# Designing an antibody against a DUF3499 protein from Acidimicrobiales

The target was a DUF3499 family protein from Acidimicrobiales. Its modelled site centred on a proline-rich loop, with a helix and several strands nearby.

Target sequence: MRRSCARPGCGEPAVVTLSYDYRAATVWLEPLAPEAHPMTHDLCERHAARTAPPRGWQLVMGSATPARPEPLLAS

Starting antibody Fv: VH: QVQLVQSGAEVKKPGASVKVSCKASGYTFTDYFINWVRQATGQGLEWMGWMFPKNGITGYAQKFQGRVTMTRNTSISTAYMELSSLRSEDTAVYYCAREKPFNIIDDDDYEEVWGQGTTVTVSS VL: QSVLTQPPSVSAAPGQKVTISCSGSSSIIRNNFVYWYQQLPGTAPKLLIYSNDDRPSGIPDRFSGSKSGTSATLGITGLQTGDEADYYCGTNDTSSGNPFVFGGGTKLTVL

All structures and binding effects described here were computed, and none was measured. Residues are numbered sequentially along each chain, not by an antibody scheme.

In the starting model, the target loop from Thr51 to Trp57 met both antibody chains, with target Tyr22 against the heavy chain and target Arg50 against the light chain. Each design was made from the best one so far, the incumbent, and compared with it.

## Around target Tyr22 and Arg55

Heavy-chain Ile57Lys, in CDR-H2, ranked far worse than the starting antibody. The isoleucine had rested against target Tyr22, whereas the lysine design could not be placed reliably on the target. A flexible, charged side chain was probably a poor substitute for a branched hydrocarbon beside that ring.

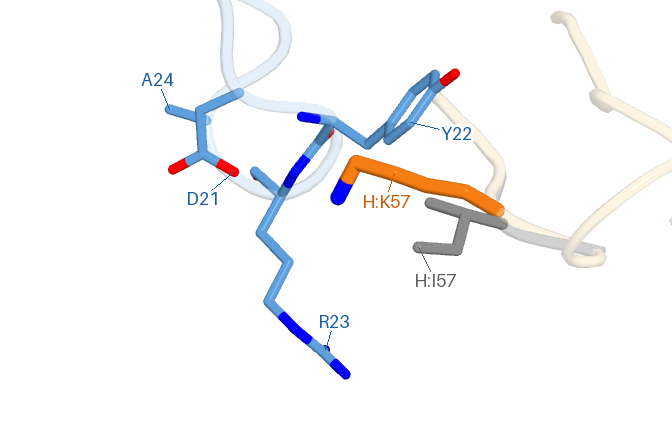
Heavy-chain Ile57Lys is overlaid on the earlier pose, with the old side chain gray, the new one orange, and target Asp21, Tyr22, Arg23 and Ala24 blue. Only one of the repeated predictions is pictured each time, with dashes for its possible hydrogen bonds; the text goes by what most predictions agree on, which may be fewer bonds.

Heavy-chain Lys100Val in CDR-H3, together with light-chain Phe100Gln in CDR-L3, was predicted to impair binding severely. The lysine had made no consistent contact, while the phenylalanine had lain against target Arg55. No dependable pose emerged. Aromatic rings pack well with arginine, so losing one was a plausible cause, although the two substitutions were not separated.

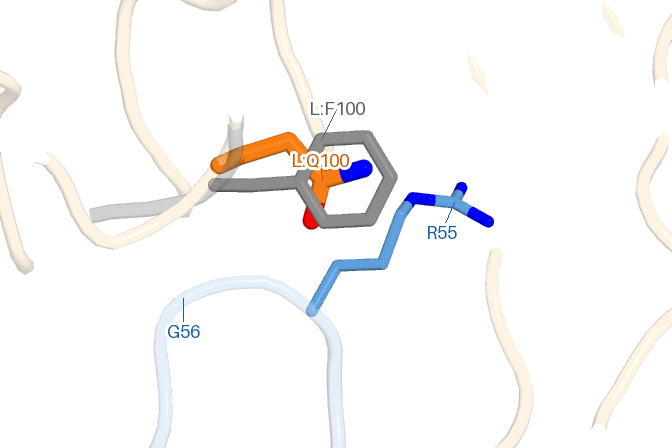
Light-chain Phe100Gln is shown with target Arg55 and Gly56.

## The middle of CDR-H3

Combining heavy-chain Ile105Leu with light-chain Arg30Gly, in CDR-L1, left the ranking about the same, and neither was kept. The leucine met target Ala6 where the isoleucine had met His41; light-chain position 30 had no regular partner before or after. Heavy-chain aromatic residues gained packing, but losses included the salt bridge from heavy-chain Glu99 to target Arg55. These shifts may have cancelled out.

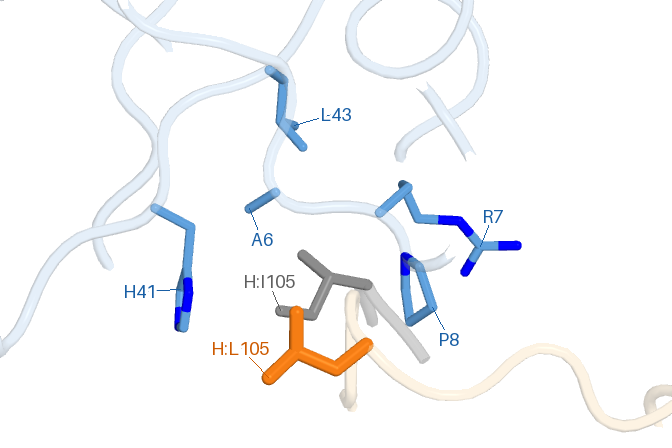
Heavy-chain Ile105Leu is shown among target Ala6, Arg7, Pro8, His41 and Leu43.

Heavy-chain Ile104Asp was predicted to improve binding, and this design became the incumbent. The isoleucine had only grazed target Leu18, Thr51 and Ala52, so little packing was surrendered. The aspartate instead brushed target Arg7, and light-chain Asn92 gained contact with target Arg55. A negative charge near Arg7 may have helped, though no salt bridge from the aspartate appeared.

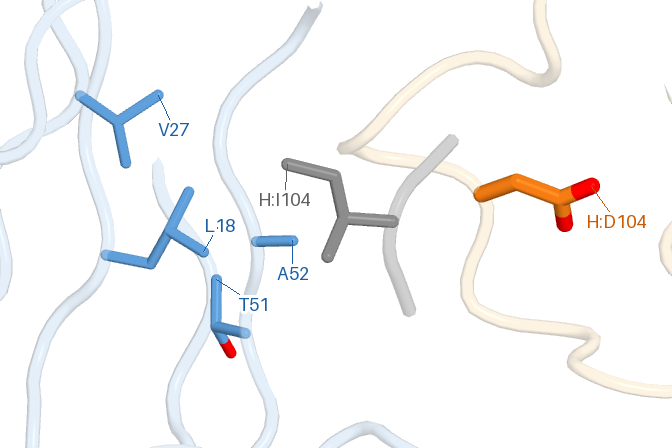
Heavy-chain Ile104Asp is shown with target Leu18, Val27, Thr51 and Ala52.

## Target Arg55, Arg50 and the CDR-H2 edge

Heavy-chain Asn35Glu in CDR-H1, paired with light-chain Phe100Gln, was computed to be strongly unfavorable. The asparagine had skimmed target Arg55 and the phenylalanine had packed against it, but the new design had no trustworthy pose. Both designs containing this glutamine fared badly, which cast suspicion on it without clearing the glutamate.

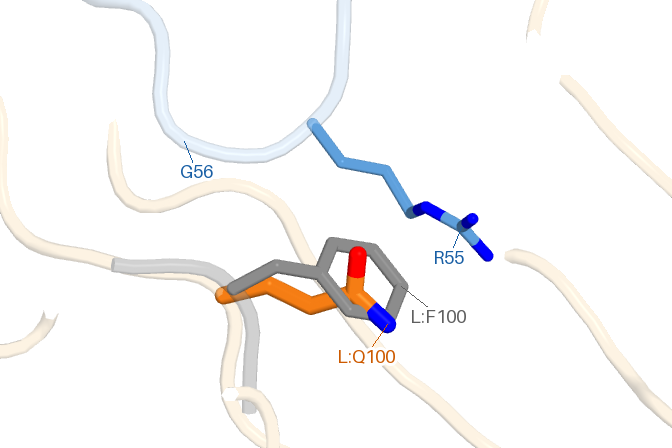
Light-chain Phe100Gln appears beside target Arg55 and Gly56.

Light-chain Asp53Asn, in CDR-L2, made essentially no difference to predicted binding and was not adopted. The neutral amide gave up a salt bridge to target Arg50 and found no lasting contact. That bridge seemed dispensable, perhaps because light-chain Asp54 also paired with the same arginine.

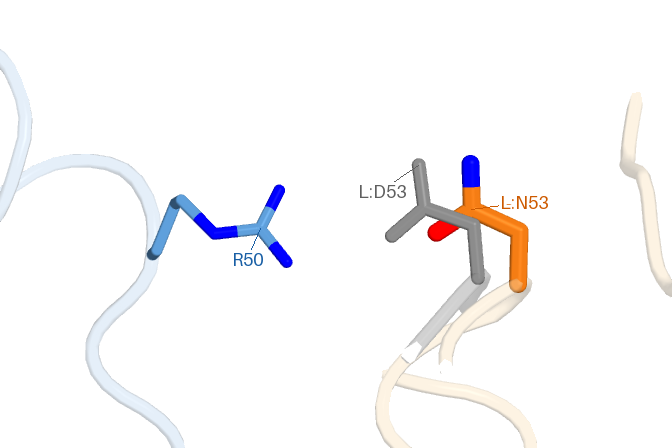
Light-chain Asp53Asn is shown with target Arg50.

The design carrying heavy-chain Lys54His, in CDR-H2, ranked far worse. The lysine had only just reached target Ser75, and the histidine had no persistent partner. Elsewhere, light-chain Tyr35 gained a hydrogen bond to the backbone of target Pro53. These contacts did not explain the decline.

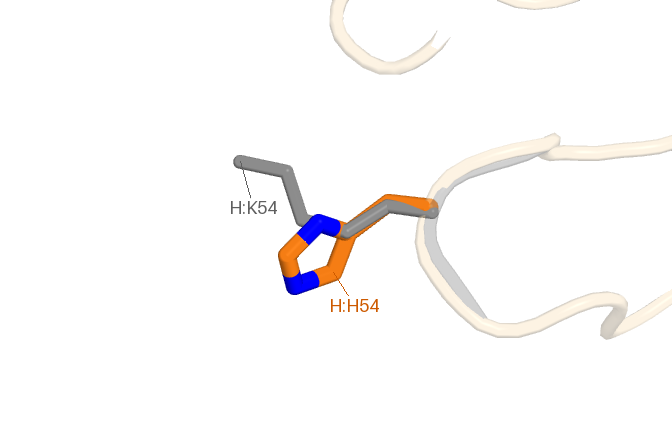
Heavy-chain Lys54His is shown with the old antibody overlaid on the new pose and no target residue near enough to draw.

## Both sides of the proline-rich loop

Together, heavy-chain Phe33Tyr in CDR-H1 and Glu112Asp in CDR-H3 were predicted to impair binding greatly. The phenylalanine had packed against target Tyr22, Pro54 and Trp57, and the glutamate had formed a salt bridge with target Arg55. The new complex could not be modelled with confidence. Either conservative change might have been responsible: a hydroxyl can crowd a nonpolar patch, and a shorter acid can fall short of its partner.

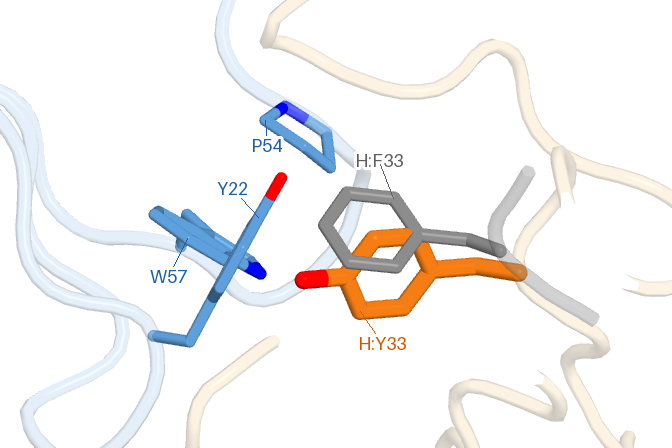
Heavy-chain Phe33Tyr is shown with target Tyr22, Pro54 and Trp57.

Heavy-chain Asp104His with light-chain Phe33Trp, in CDR-L1, ranked far below the incumbent. The aspartate had sat near target Arg7, while the phenylalanine had covered target Arg50 through Pro53. With no reliable pose to inspect, the lost charge and the bulkier ring both remained possible causes.

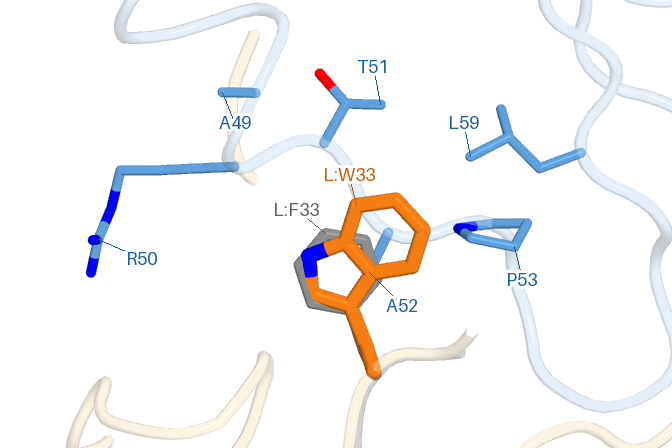
Light-chain Phe33Trp is shown with target Ala49 through Pro53 and Leu59.

Heavy-chain Glu99Tyr in CDR-H3, plus light-chain Phe100His, was computed to be unfavorable. Both new rings touched target Arg55, as their predecessors had. However, the tyrosine reproduced neither the glutamate's salt bridge and backbone hydrogen bond to that arginine nor its packing on target Pro54. Losing these interactions was a likely cost, though the more polar histidine may have contributed.

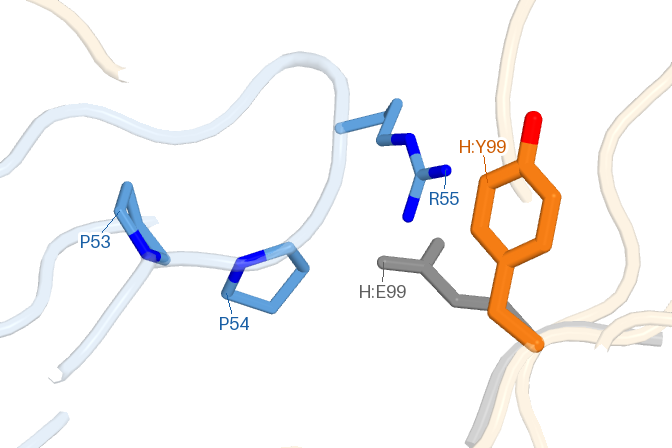
Heavy-chain Glu99Tyr is shown with target Pro53, Pro54 and Arg55.

## CDR-H3 and the light-chain aromatics

Heavy-chain Ile105Leu with light-chain Phe100Tyr ranked better, and both substitutions joined heavy-chain Asp104 in the incumbent. The isoleucine had by now been resting on target Arg7. The leucine reached target Ala6, Arg7 and His41 and added a backbone hydrogen bond with Arg7, while the tyrosine preserved packing on target Arg55. The broader contact suggested a better-seated CDR-H3, but neither substitution was tested alone, and the leucine had earlier been part of a neutral pair.

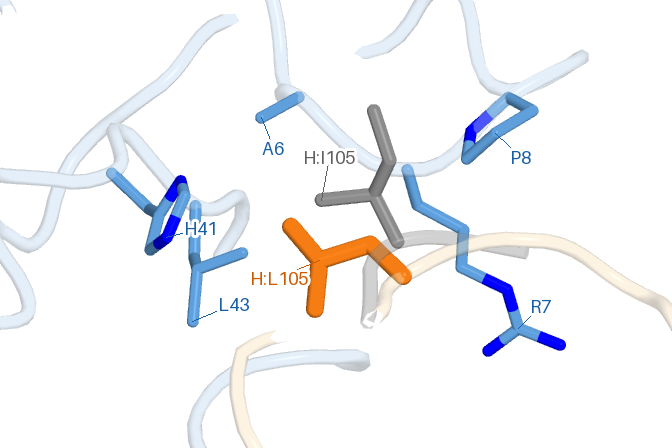
Heavy-chain Ile105Leu appears with target Ala6, Arg7, Pro8, His41 and Leu43.

Light-chain Phe33Asn was predicted to impair binding. Where the ring had spanned target Arg50, Thr51, Ala52 and Pro53, the asparagine made only glancing contact with the middle two. A small polar side chain apparently could not cover this stretch between helix and loop.

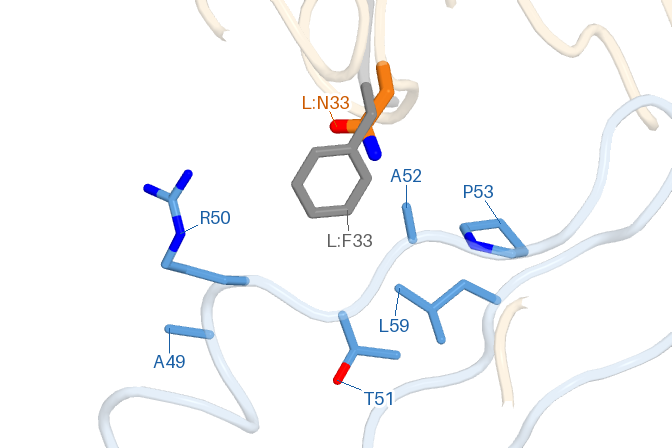
Light-chain Phe33Asn is shown with target Ala49 through Pro53 and Leu59.

Heavy-chain Glu99Asp, combined with the light-chain reversion Tyr100Phe, ranked worse. The aspartate kept the hydrogen bond to the backbone of target Arg55 but lost the salt bridge and packing, while the phenylalanine still lay against that arginine. Contacts with target Leu18, Tyr20 and Arg50 were also lost elsewhere. The acid's shorter reach offered an explanation, although the reversion could have shared the blame.

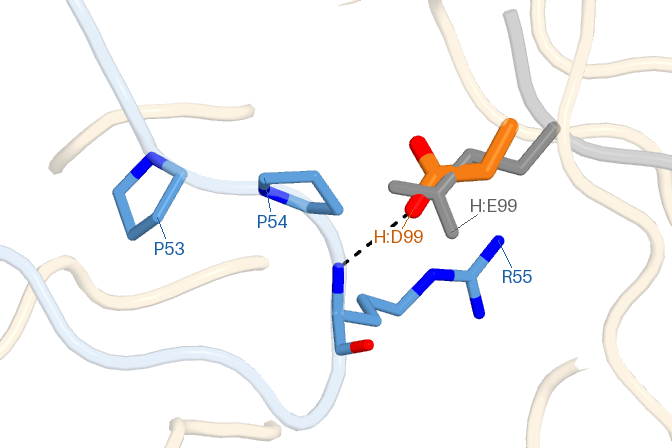
Heavy-chain Glu99Asp is shown with target Pro53, Pro54 and Arg55.

Heavy-chain Asp106Ser with light-chain Arg30Gly was computed to be roughly neutral, so the incumbent stayed. The aspartate had brushed target Arg7 and Pro8, the serine brushed only Pro8, and light-chain position 30 again lacked a partner. Target Arg7 lost its backbone hydrogen bond with heavy-chain Leu105 and its salt bridge with heavy-chain Asp107, suggesting that neither was essential.

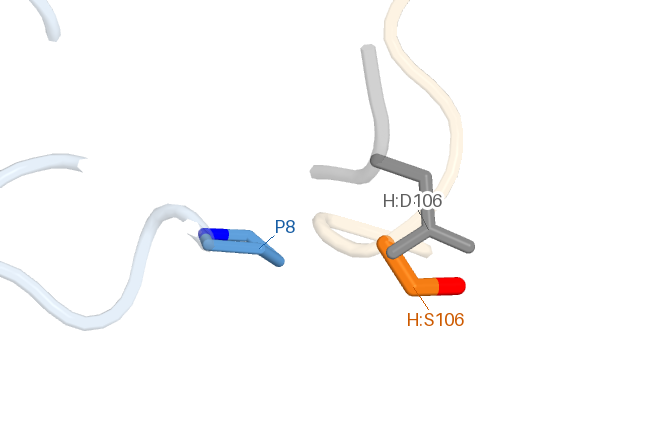
Heavy-chain Asp106Ser is shown near target Pro8, with the old antibody overlaid on the new pose.

Light-chain Tyr35Val, in CDR-L1, ranked about level with the incumbent and was not carried forward. The tyrosine had pressed against target Arg55, which the valine scarcely reached. This ring seemed to add little, perhaps because the arginine had other partners.

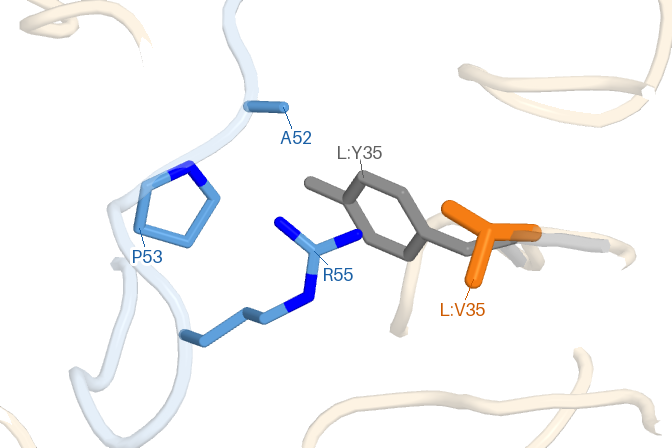
Light-chain Tyr35Val is shown with target Ala52, Pro53 and Arg55.

Light-chain Phe33Leu was computed to be unfavorable. Of the target stretch from Arg50 to Pro53, the leucine retained only Ala52. Light-chain Asp53 also lost its salt bridge to target Arg50, and light-chain Asn92 its hydrogen bond to the backbone of target Pro54. Hydrophobicity alone seemed insufficient: the asparagine, leucine and tryptophan designs were all consistent with a need for a flat ring of phenylalanine's size.

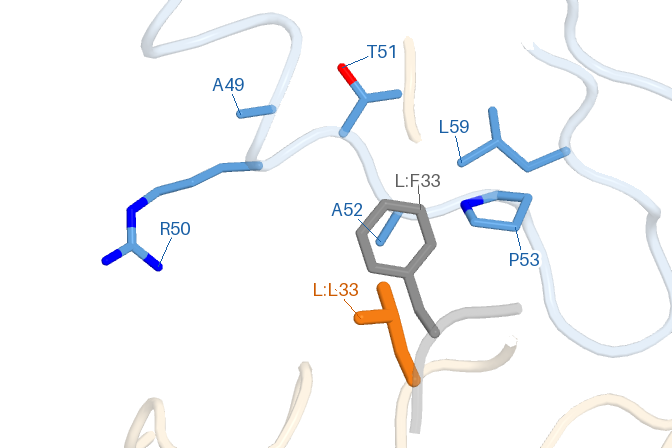
Light-chain Phe33Leu is shown with target Ala49 through Pro53 and Leu59.

## The interface as a whole

The best design carried heavy-chain Ile104Asp and Ile105Leu with light-chain Phe100Tyr. It ranked far better than the starting antibody, and its interface was predicted with moderate confidence.

Final antibody Fv: VH: QVQLVQSGAEVKKPGASVKVSCKASGYTFTDYFINWVRQATGQGLEWMGWMFPKNGITGYAQKFQGRVTMTRNTSISTAYMELSSLRSEDTAVYYCAREKPFNDLDDDDYEEVWGQGTTVTVSS VL: QSVLTQPPSVSAAPGQKVTISCSGSSSIIRNNFVYWYQQLPGTAPKLLIYSNDDRPSGIPDRFSGSKSGTSATLGITGLQTGDEADYYCGTNDTSSGNPYVFGGGTKLTVL

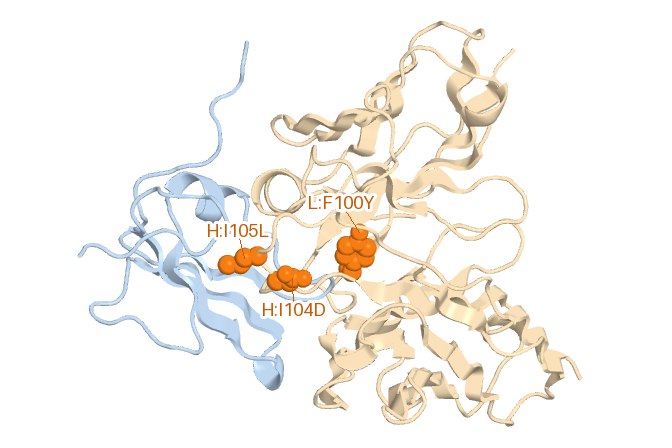
The final complex is shown with the target pale blue, the antibody pale orange and the side chains that differ from the start as orange spheres.

The predictions favored surrounding target Arg55 with long acids and an aromatic ring: glutamate at heavy-chain positions 99 and 112, and tyrosine or phenylalanine at light-chain position 100. These preferences all came from paired substitutions. Single substitutions gave firmer support to light-chain Phe33 over target Arg50 to Pro53, and to heavy-chain Ile57 against target Tyr22. Heavy-chain Phe33 and Phe102 supplied further modelled packing on target Pro54 and Trp57. Near target Arg7, the predictions favored aspartate at heavy-chain position 104 and, less certainly, leucine at 105.

Light-chain positions 35 and 53 tolerated the changes tried. The predictions argued against shortening the acids around target Arg55, placing glutamine at light-chain position 100 or lysine at heavy-chain position 57, and replacing light-chain Phe33. They also favored lysine over histidine at heavy-chain position 54, for reasons the contacts did not reveal.